Interviewer: The target is the regulatory protein RecX from Eubacteriales, possibly one domain of it: MASSRSKELYRVLKAKGYPDDFCRELAYRQLNTDYTATRMLGYLYRISELRIEDVVDEMLAIQSDRNAIIQKKELEQAQAAINRMYREGLGSER

The starting minibinder is: MPTLEERIEAFAAKMDDRSYERLDVLANWLYPSVVHSGDDSPDAKEAAALLKEMAEVAENRVDPNDFADLLLRLAKVNPETAEELLSHLEN

Structure prediction before any mutation:
């Protein structure tokens, strides 16, 4: 089931006149979380006339930001595990 | 005015990471309209197959000259879709 934010995003994109298949691709595939849909909604409410490639570029920026957050959290978890190893075993002998 | 073919070659010469990211989205957007057009001709089937292959090109960062060949083939069987795709890539 699509999130409520994604359903709102589809409706707003349709109201702005974008092709239906484009609206579905963005709202139900590419930006299908509340975070990503909310980011795009804020952008669309602020800017009036946008080319398809402009919307795609913003979508890609939103996804890049989300992926960077996920990647950073994964790296921090890995570093924390390494630090625990040093404190609990290898590093305590020094 | 440059032809569609000339624009395709010029675009291929400047493809970058941004181009491949856009291509992935645009190909997935245009594919359903071609597949569900109701046109079962050989040209319509080839256009659908070419769009699917272009999404794979984007995912695998295939050489720009190979992408240009795909887009030239699309232009022969569905010039409107080729124009739509290129117009959003080259800007």

Where do they meet?

Designer: Mostly along the binder's second helix. Its Val25 and Trp29 cover a largely nonpolar target patch including Phe22, Ile52, Val56 and Met59, while its Arg18 and Arg22 form salt bridges with target Asp57. The binder's His88, in helix five, and Asn91 reach target Glu53. All structures and binding effects here are model predictions, and experiments might show otherwise.

Interviewer: Binder Arg22 also rests against target Glu53. What does Arg22→Tyr do?

Designer: The variant is predicted to bind far more weakly, with no reliable placement on the target. Losing the positive charge beside Asp57 is the likely cause.

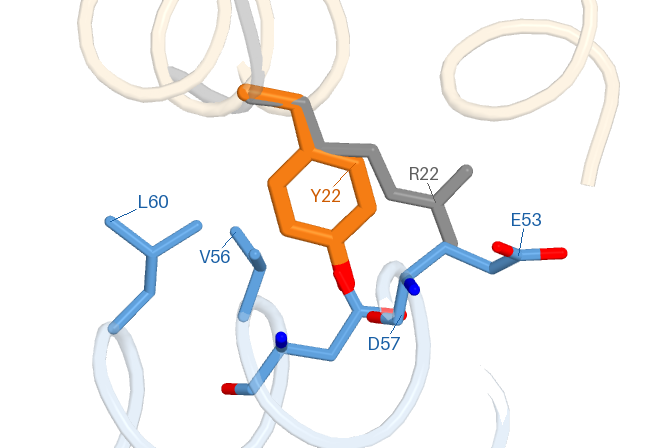
Arg22→Tyr is overlaid on the earlier pose, old side chain gray and new orange, with target Glu53, Val56, Asp57 and Leu60 blue. Dashes in these pictures mark polar contacts in a single prediction; the discussion ignores those that don't recur across predictions.

Interviewer: And Arg22→Asn + Leu26→Ile? Binder Leu26 grazes target Ile52 and Val56.

Designer: That is a much poorer predicted binder, without a dependable pose. The missing arginine may suffice to explain it, so isoleucine's effect is unknown.

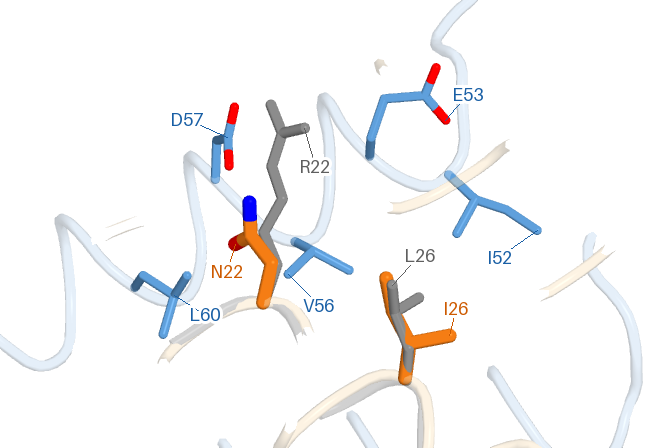
Arg22→Asn + Leu26→Ile is overlaid on the earlier pose near target Ile52, Val56 and Asp57.

Interviewer: What about Asp17→Glu + Pro32→Gly, where neither original residue steadily touches the target?

Designer: It is predicted to bind more tightly and becomes the running best. Gly32 brushes target Asp21, which binder His36 now hydrogen-bonds. Binder Arg22 and Val25 gain contact with target Val56 and Gln30, respectively. Removing proline may relax the helix, but neither substitution is isolated.

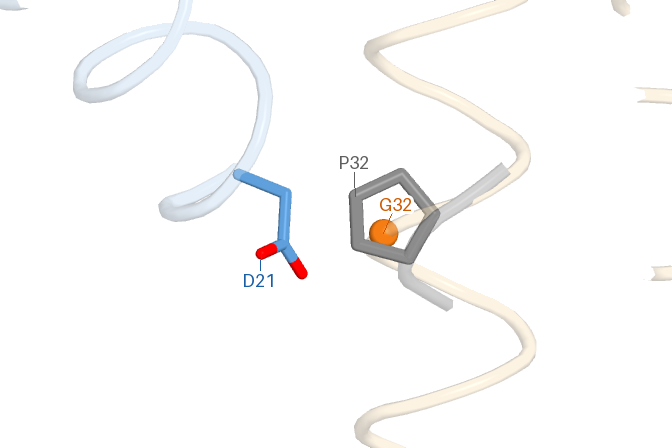
Pro32→Gly appears beside target Asp21.

Interviewer: Take Asn65→Glu + His88→Ser. Asn65 has no lasting target contact, while His88 lies against target Ile52 and hydrogen-bonds Glu53.

Designer: By the model, binding is much less likely. Glu65 makes no steady contact, and Ser88 only skims histidine's former partners. Serine is probably too short, though either substitution could contribute.

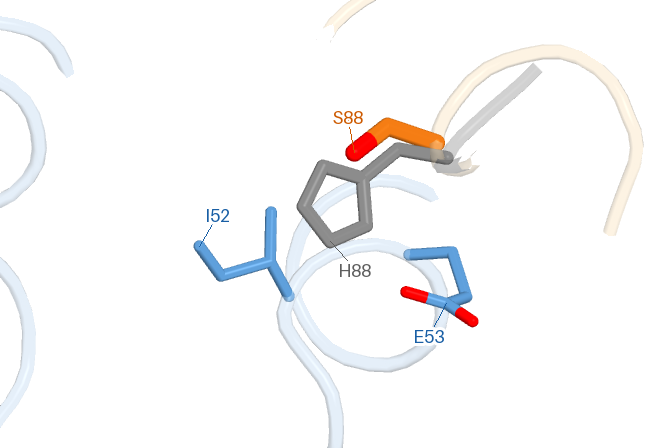
His88→Ser is shown with target Ile52 and Glu53.

Interviewer: How does Asp40→Glu fare, in a binder loop without steady target contact?

Designer: Predicted binding is about unchanged, and the running best stays. The longer acid finds no partner either.

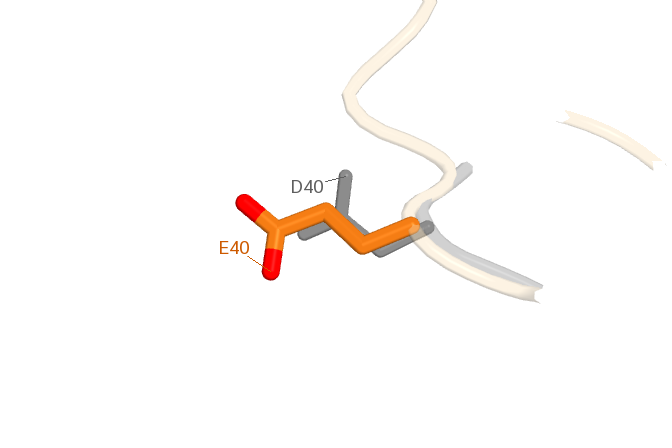
Asp40→Glu has no target residue near enough to draw.

Interviewer: Binder Arg22 now meets target Glu53, Val56 and Asp57. What about Arg22→Glu?

Designer: Modelled binding is far weaker, and no convincing complex forms. Glutamate presumably trades a salt bridge for repulsion from the target's acids.

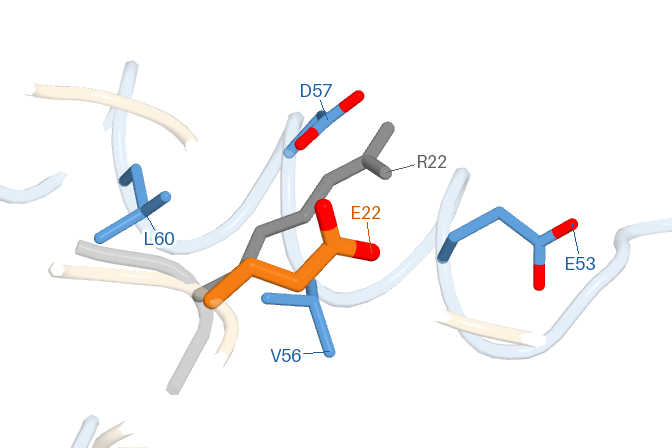
Arg22→Glu is overlaid on the earlier pose near target Glu53 and Asp57.

Interviewer: And Val25→Phe? The valine touches target Glu25, Gln30, Val56 and Met59.

Designer: This is a better predicted binder and the new running best. Phenylalanine keeps those contacts and adds target Phe22 and Leu26, although binder Arg22 leaves target Val56. The ring seems to fill nonpolar space that valine cannot reach.

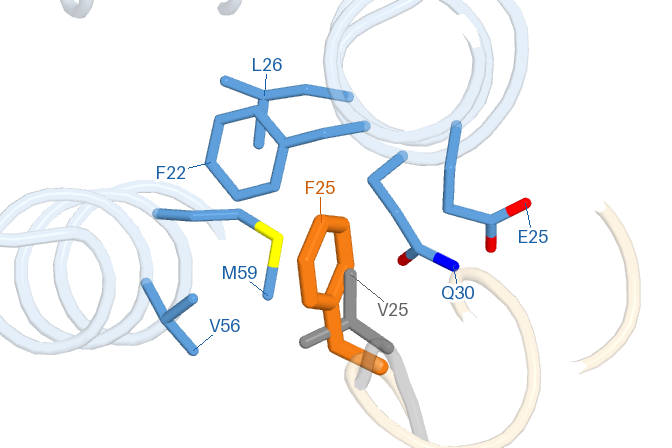
Val25→Phe sits among target Phe22, Glu25, Leu26, Gln30, Val56 and Met59.

Interviewer: Binder Ser33 just reaches target Asp21. What comes of Ser33→Arg?

Designer: It is predicted to bind about equally well and is not kept. Arg33 forms a salt bridge with Asp21, and binder Trp29 adds a hydrogen bond there. However, binder His36 lets go of Asp21 and Trp29 leaves target Pro19, so gains and losses may cancel.

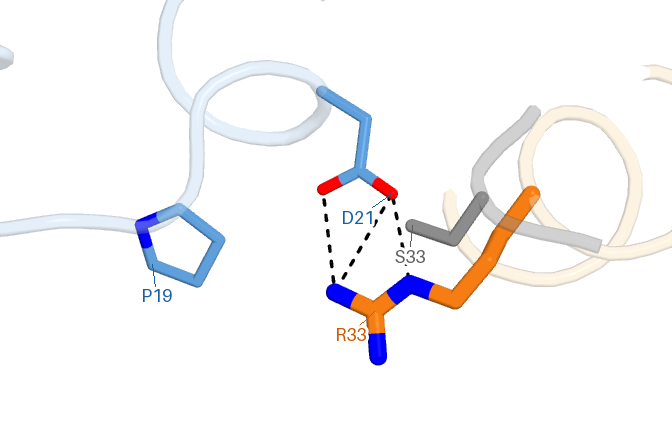
Ser33→Arg appears with target Pro19 and Asp21.

Interviewer: Consider Glu21→Gln + Phe25→Val + Ser33→Glu + Ser87→Asp. Glu21 leans on target Leu60, Phe25 fills the patch, Ser33 grazes target Asp21, and Ser87 lacks a steady partner.

Designer: The model expects weaker binding. Gln21 keeps its contact, Glu33 approaches the like-charged Asp21, Asp87 brushes target Glu53, and binder Asp24 gains a salt bridge with target Arg29. Val25 loses target Phe22 and Leu26, probably the main cost, since it reverses the earlier gain.

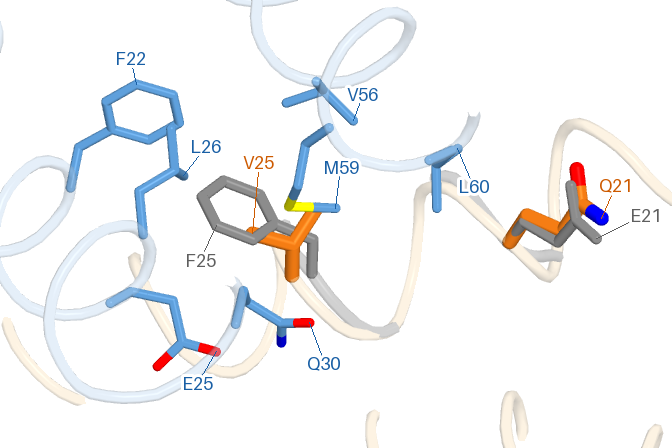
Phe25→Val + Glu21→Gln is shown with target Phe22, Leu26, Met59 and Leu60.

Interviewer: What about Ser33→Ala alone, beside target Asp21?

Designer: Predicted binding hardly moves, so serine stays. Alanine rests against Asp21, suggesting that the hydroxyl is dispensable.

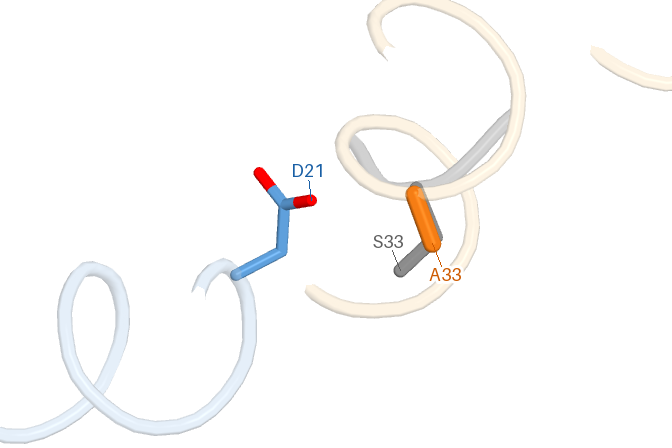
Ser33→Ala lies beside target Asp21.

Interviewer: And Leu26→Val + Asn28→Tyr + Ser33→His + His36→Gln? Binder Leu26 now lacks steady contact, Asn28 skims target Glu25, and Ser33 and His36 meet target Asp21.

Designer: It is far less likely to bind, by the model, and has no reliable pose. Losing His36's hydrogen bond or crowding the interface might matter, but the substitutions cannot be separated.

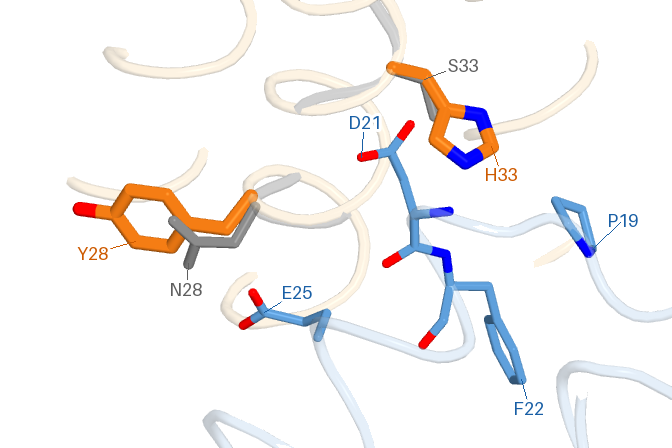
Asn28→Tyr + Ser33→His is overlaid on the earlier pose near target Asp21 and Glu25.

Interviewer: What of Phe25→Gln + Trp29→Leu? Both rings touch target Phe22 and Glu25, and Trp29 also covers target Pro19, Asp21 and Ile52.

Designer: Predicted binding is much weaker, with no trustworthy arrangement. Removing both rings probably leaves the nonpolar patch poorly covered.

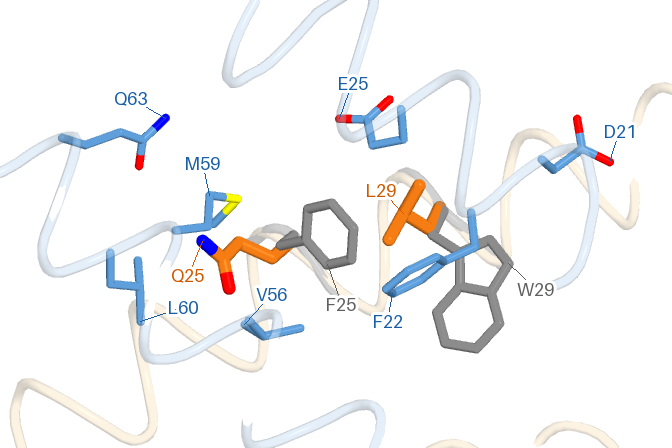
Phe25→Gln + Trp29→Leu is overlaid on the earlier pose near target Phe22, Val56 and Met59.

Interviewer: Now Phe11→Tyr + Glu21→Gln + Asn28→Ser + Val62→Gly. Glu21 contacts target Leu60, Asn28 grazes target Glu25, and the others have no steady partner.

Designer: Together they are predicted to bind more tightly, and all enter the running best. Gln21 and Ser28 keep the same contacts, while Tyr11 and Gly62 add none. The contacts do not explain the gain, and no single substitution can take credit.

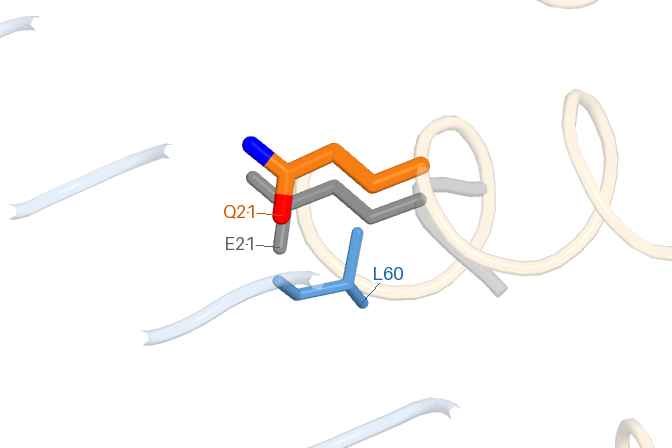
Glu21→Gln appears against target Leu60.

Interviewer: How about Trp29→Phe + His88→Asn? Both originals touch target Ile52, among their other partners.

Designer: It is a far poorer predicted binder, with no convincing pose. The smaller side chains may give up tryptophan's broad coverage and histidine's hydrogen bond to target Glu53, in unknown shares.

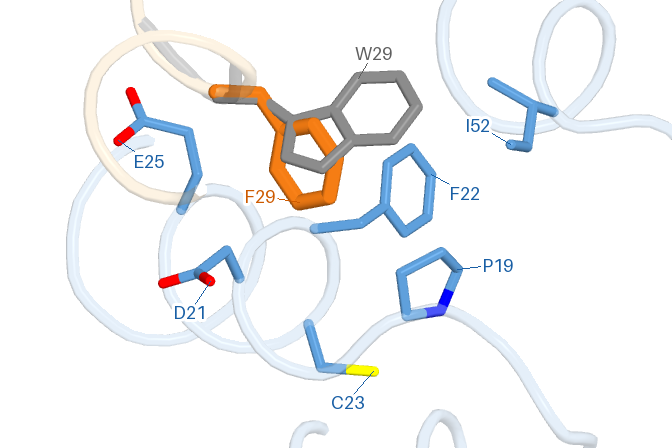
Trp29→Phe is overlaid on the earlier pose near target Pro19, Phe22 and Ile52.

Interviewer: And Ser33→Glu by itself, where serine lightly touches target Asp21?

Designer: By the model, it is about as likely to bind, and it is not kept. Glutamate lies against Asp21 despite their like charges, perhaps because water screens this edge.

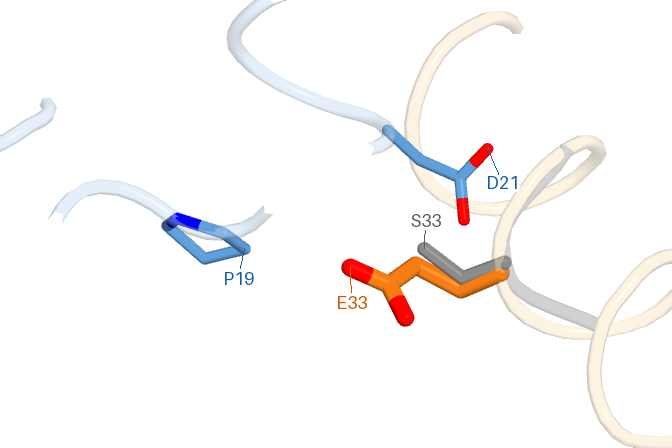
Ser33→Glu is shown with target Pro19 and Asp21.

Interviewer: Binder Asp40 still has no steady partner. What does Asp40→Glu do in this running best?

Designer: Expected binding stays level, so aspartate remains. Glu40 stays off the target, and binder Ser33 settles against target Asp21 without evident benefit.

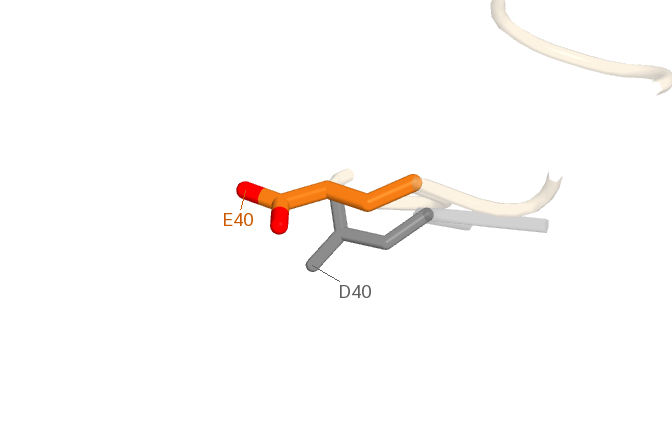
Asp40→Glu appears with no target residue in drawing range.

Interviewer: What about Trp29→Asn + Gly32→Arg? Trp29 spans the patch from target Pro19 to Ile52, and Gly32 brushes target Asp21.

Designer: The variant is predicted to bind much more weakly. Asn29 hydrogen-bonds the backbone of Asp21 and keeps target Phe22, but loses Pro19, Glu25 and Ile52. Arg32 forms a salt bridge with target Glu25 yet approaches the positive target Arg29. Binder Ser33 gains a hydrogen bond to Asp21 as binder His36 loses its packing there. New polar contacts apparently cannot replace the large ring, though repulsion may also contribute.

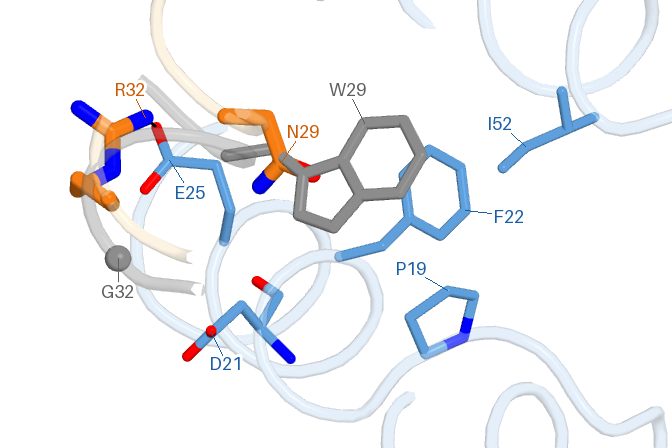
Trp29→Asn + Gly32→Arg is shown with target Asp21, Phe22, Glu25 and Ile52.

Interviewer: Binder Ser28 just reaches target Glu25. What follows from Ser28→Glu?

Designer: It is a comparable predicted binder and is not carried forward. Glutamate only skims target Glu25 and Arg29, probably too loosely for either charge to matter.

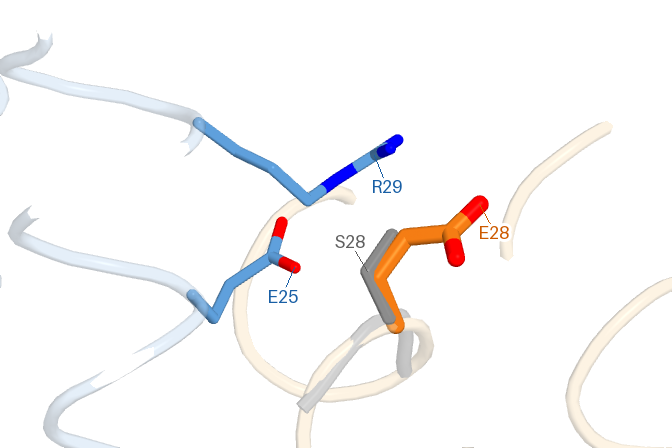
Ser28→Glu appears near target Glu25 and Arg29.

Interviewer: And Arg22→Glu + Phe25→Arg + Gly32→Leu + Ser87→Ala? Arg22 pairs with target Asp57, Phe25 fills the patch, and Gly32 and Ser87 graze target Asp21 and Glu53, respectively.

Designer: The model finds binding far less likely and gives no dependable complex. Arg22→Glu is already damaging alone, and a charge in phenylalanine's nonpolar site probably adds to the harm.

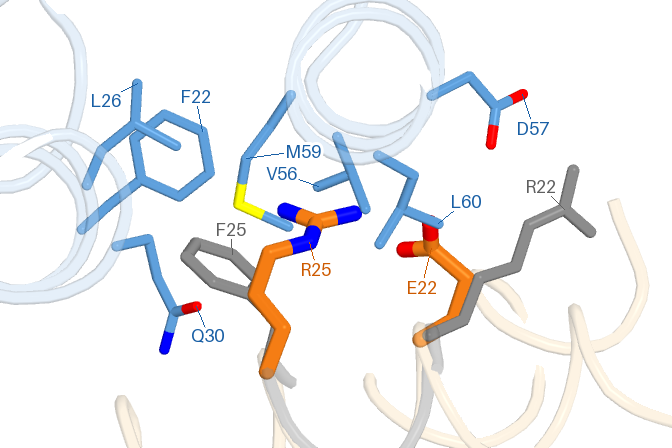
Arg22→Glu + Phe25→Arg is overlaid on the earlier pose near target Phe22, Val56 and Asp57.

Interviewer: Which design is best overall?

Designer: It carries Phe11→Tyr + Asp17→Glu + Glu21→Gln + Val25→Phe + Asn28→Ser + Pro32→Gly + Val62→Gly. It is a far better predicted binder than the start, with a confidently modelled interface.

Its sequence is: MPTLEERIEAYAAKMDERSYQRLDFLASWLYGSVVHSGDDSPDAKEAAALLKEMAEVAENRGDPNDFADLLLRLAKVNPETAEELLSHLEN

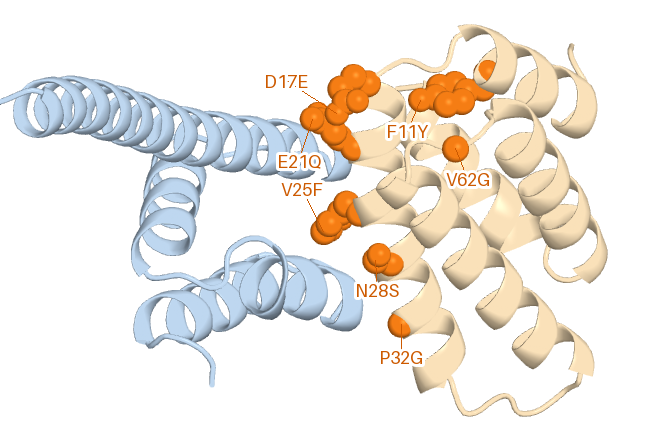
The final complex shows the target pale blue, the binder pale orange and the changed side chains as orange spheres.

Interviewer: So what does this target want from a binder?

Designer: The predictions favor large aromatics, binder Phe25 and Trp29, over the patch around target Phe22, with polar partners for the surrounding acids. Binder Arg22 supplies a positive charge for target Asp57, while binder His36 and His88 hydrogen-bond target Asp21 and Glu53. Binder position 21 rests on target Leu60 as either glutamine or glutamate. The evidence is cleanest for Arg22 and Phe25, since Trp29 and the histidines change only alongside other substitutions.

Single substitutions at binder positions 28, 33 and 40 make little predicted difference, even when one adds a salt bridge. The predictions argue against removing or reversing the charge at 22, making 25 or 29 smaller or polar, and shortening His88.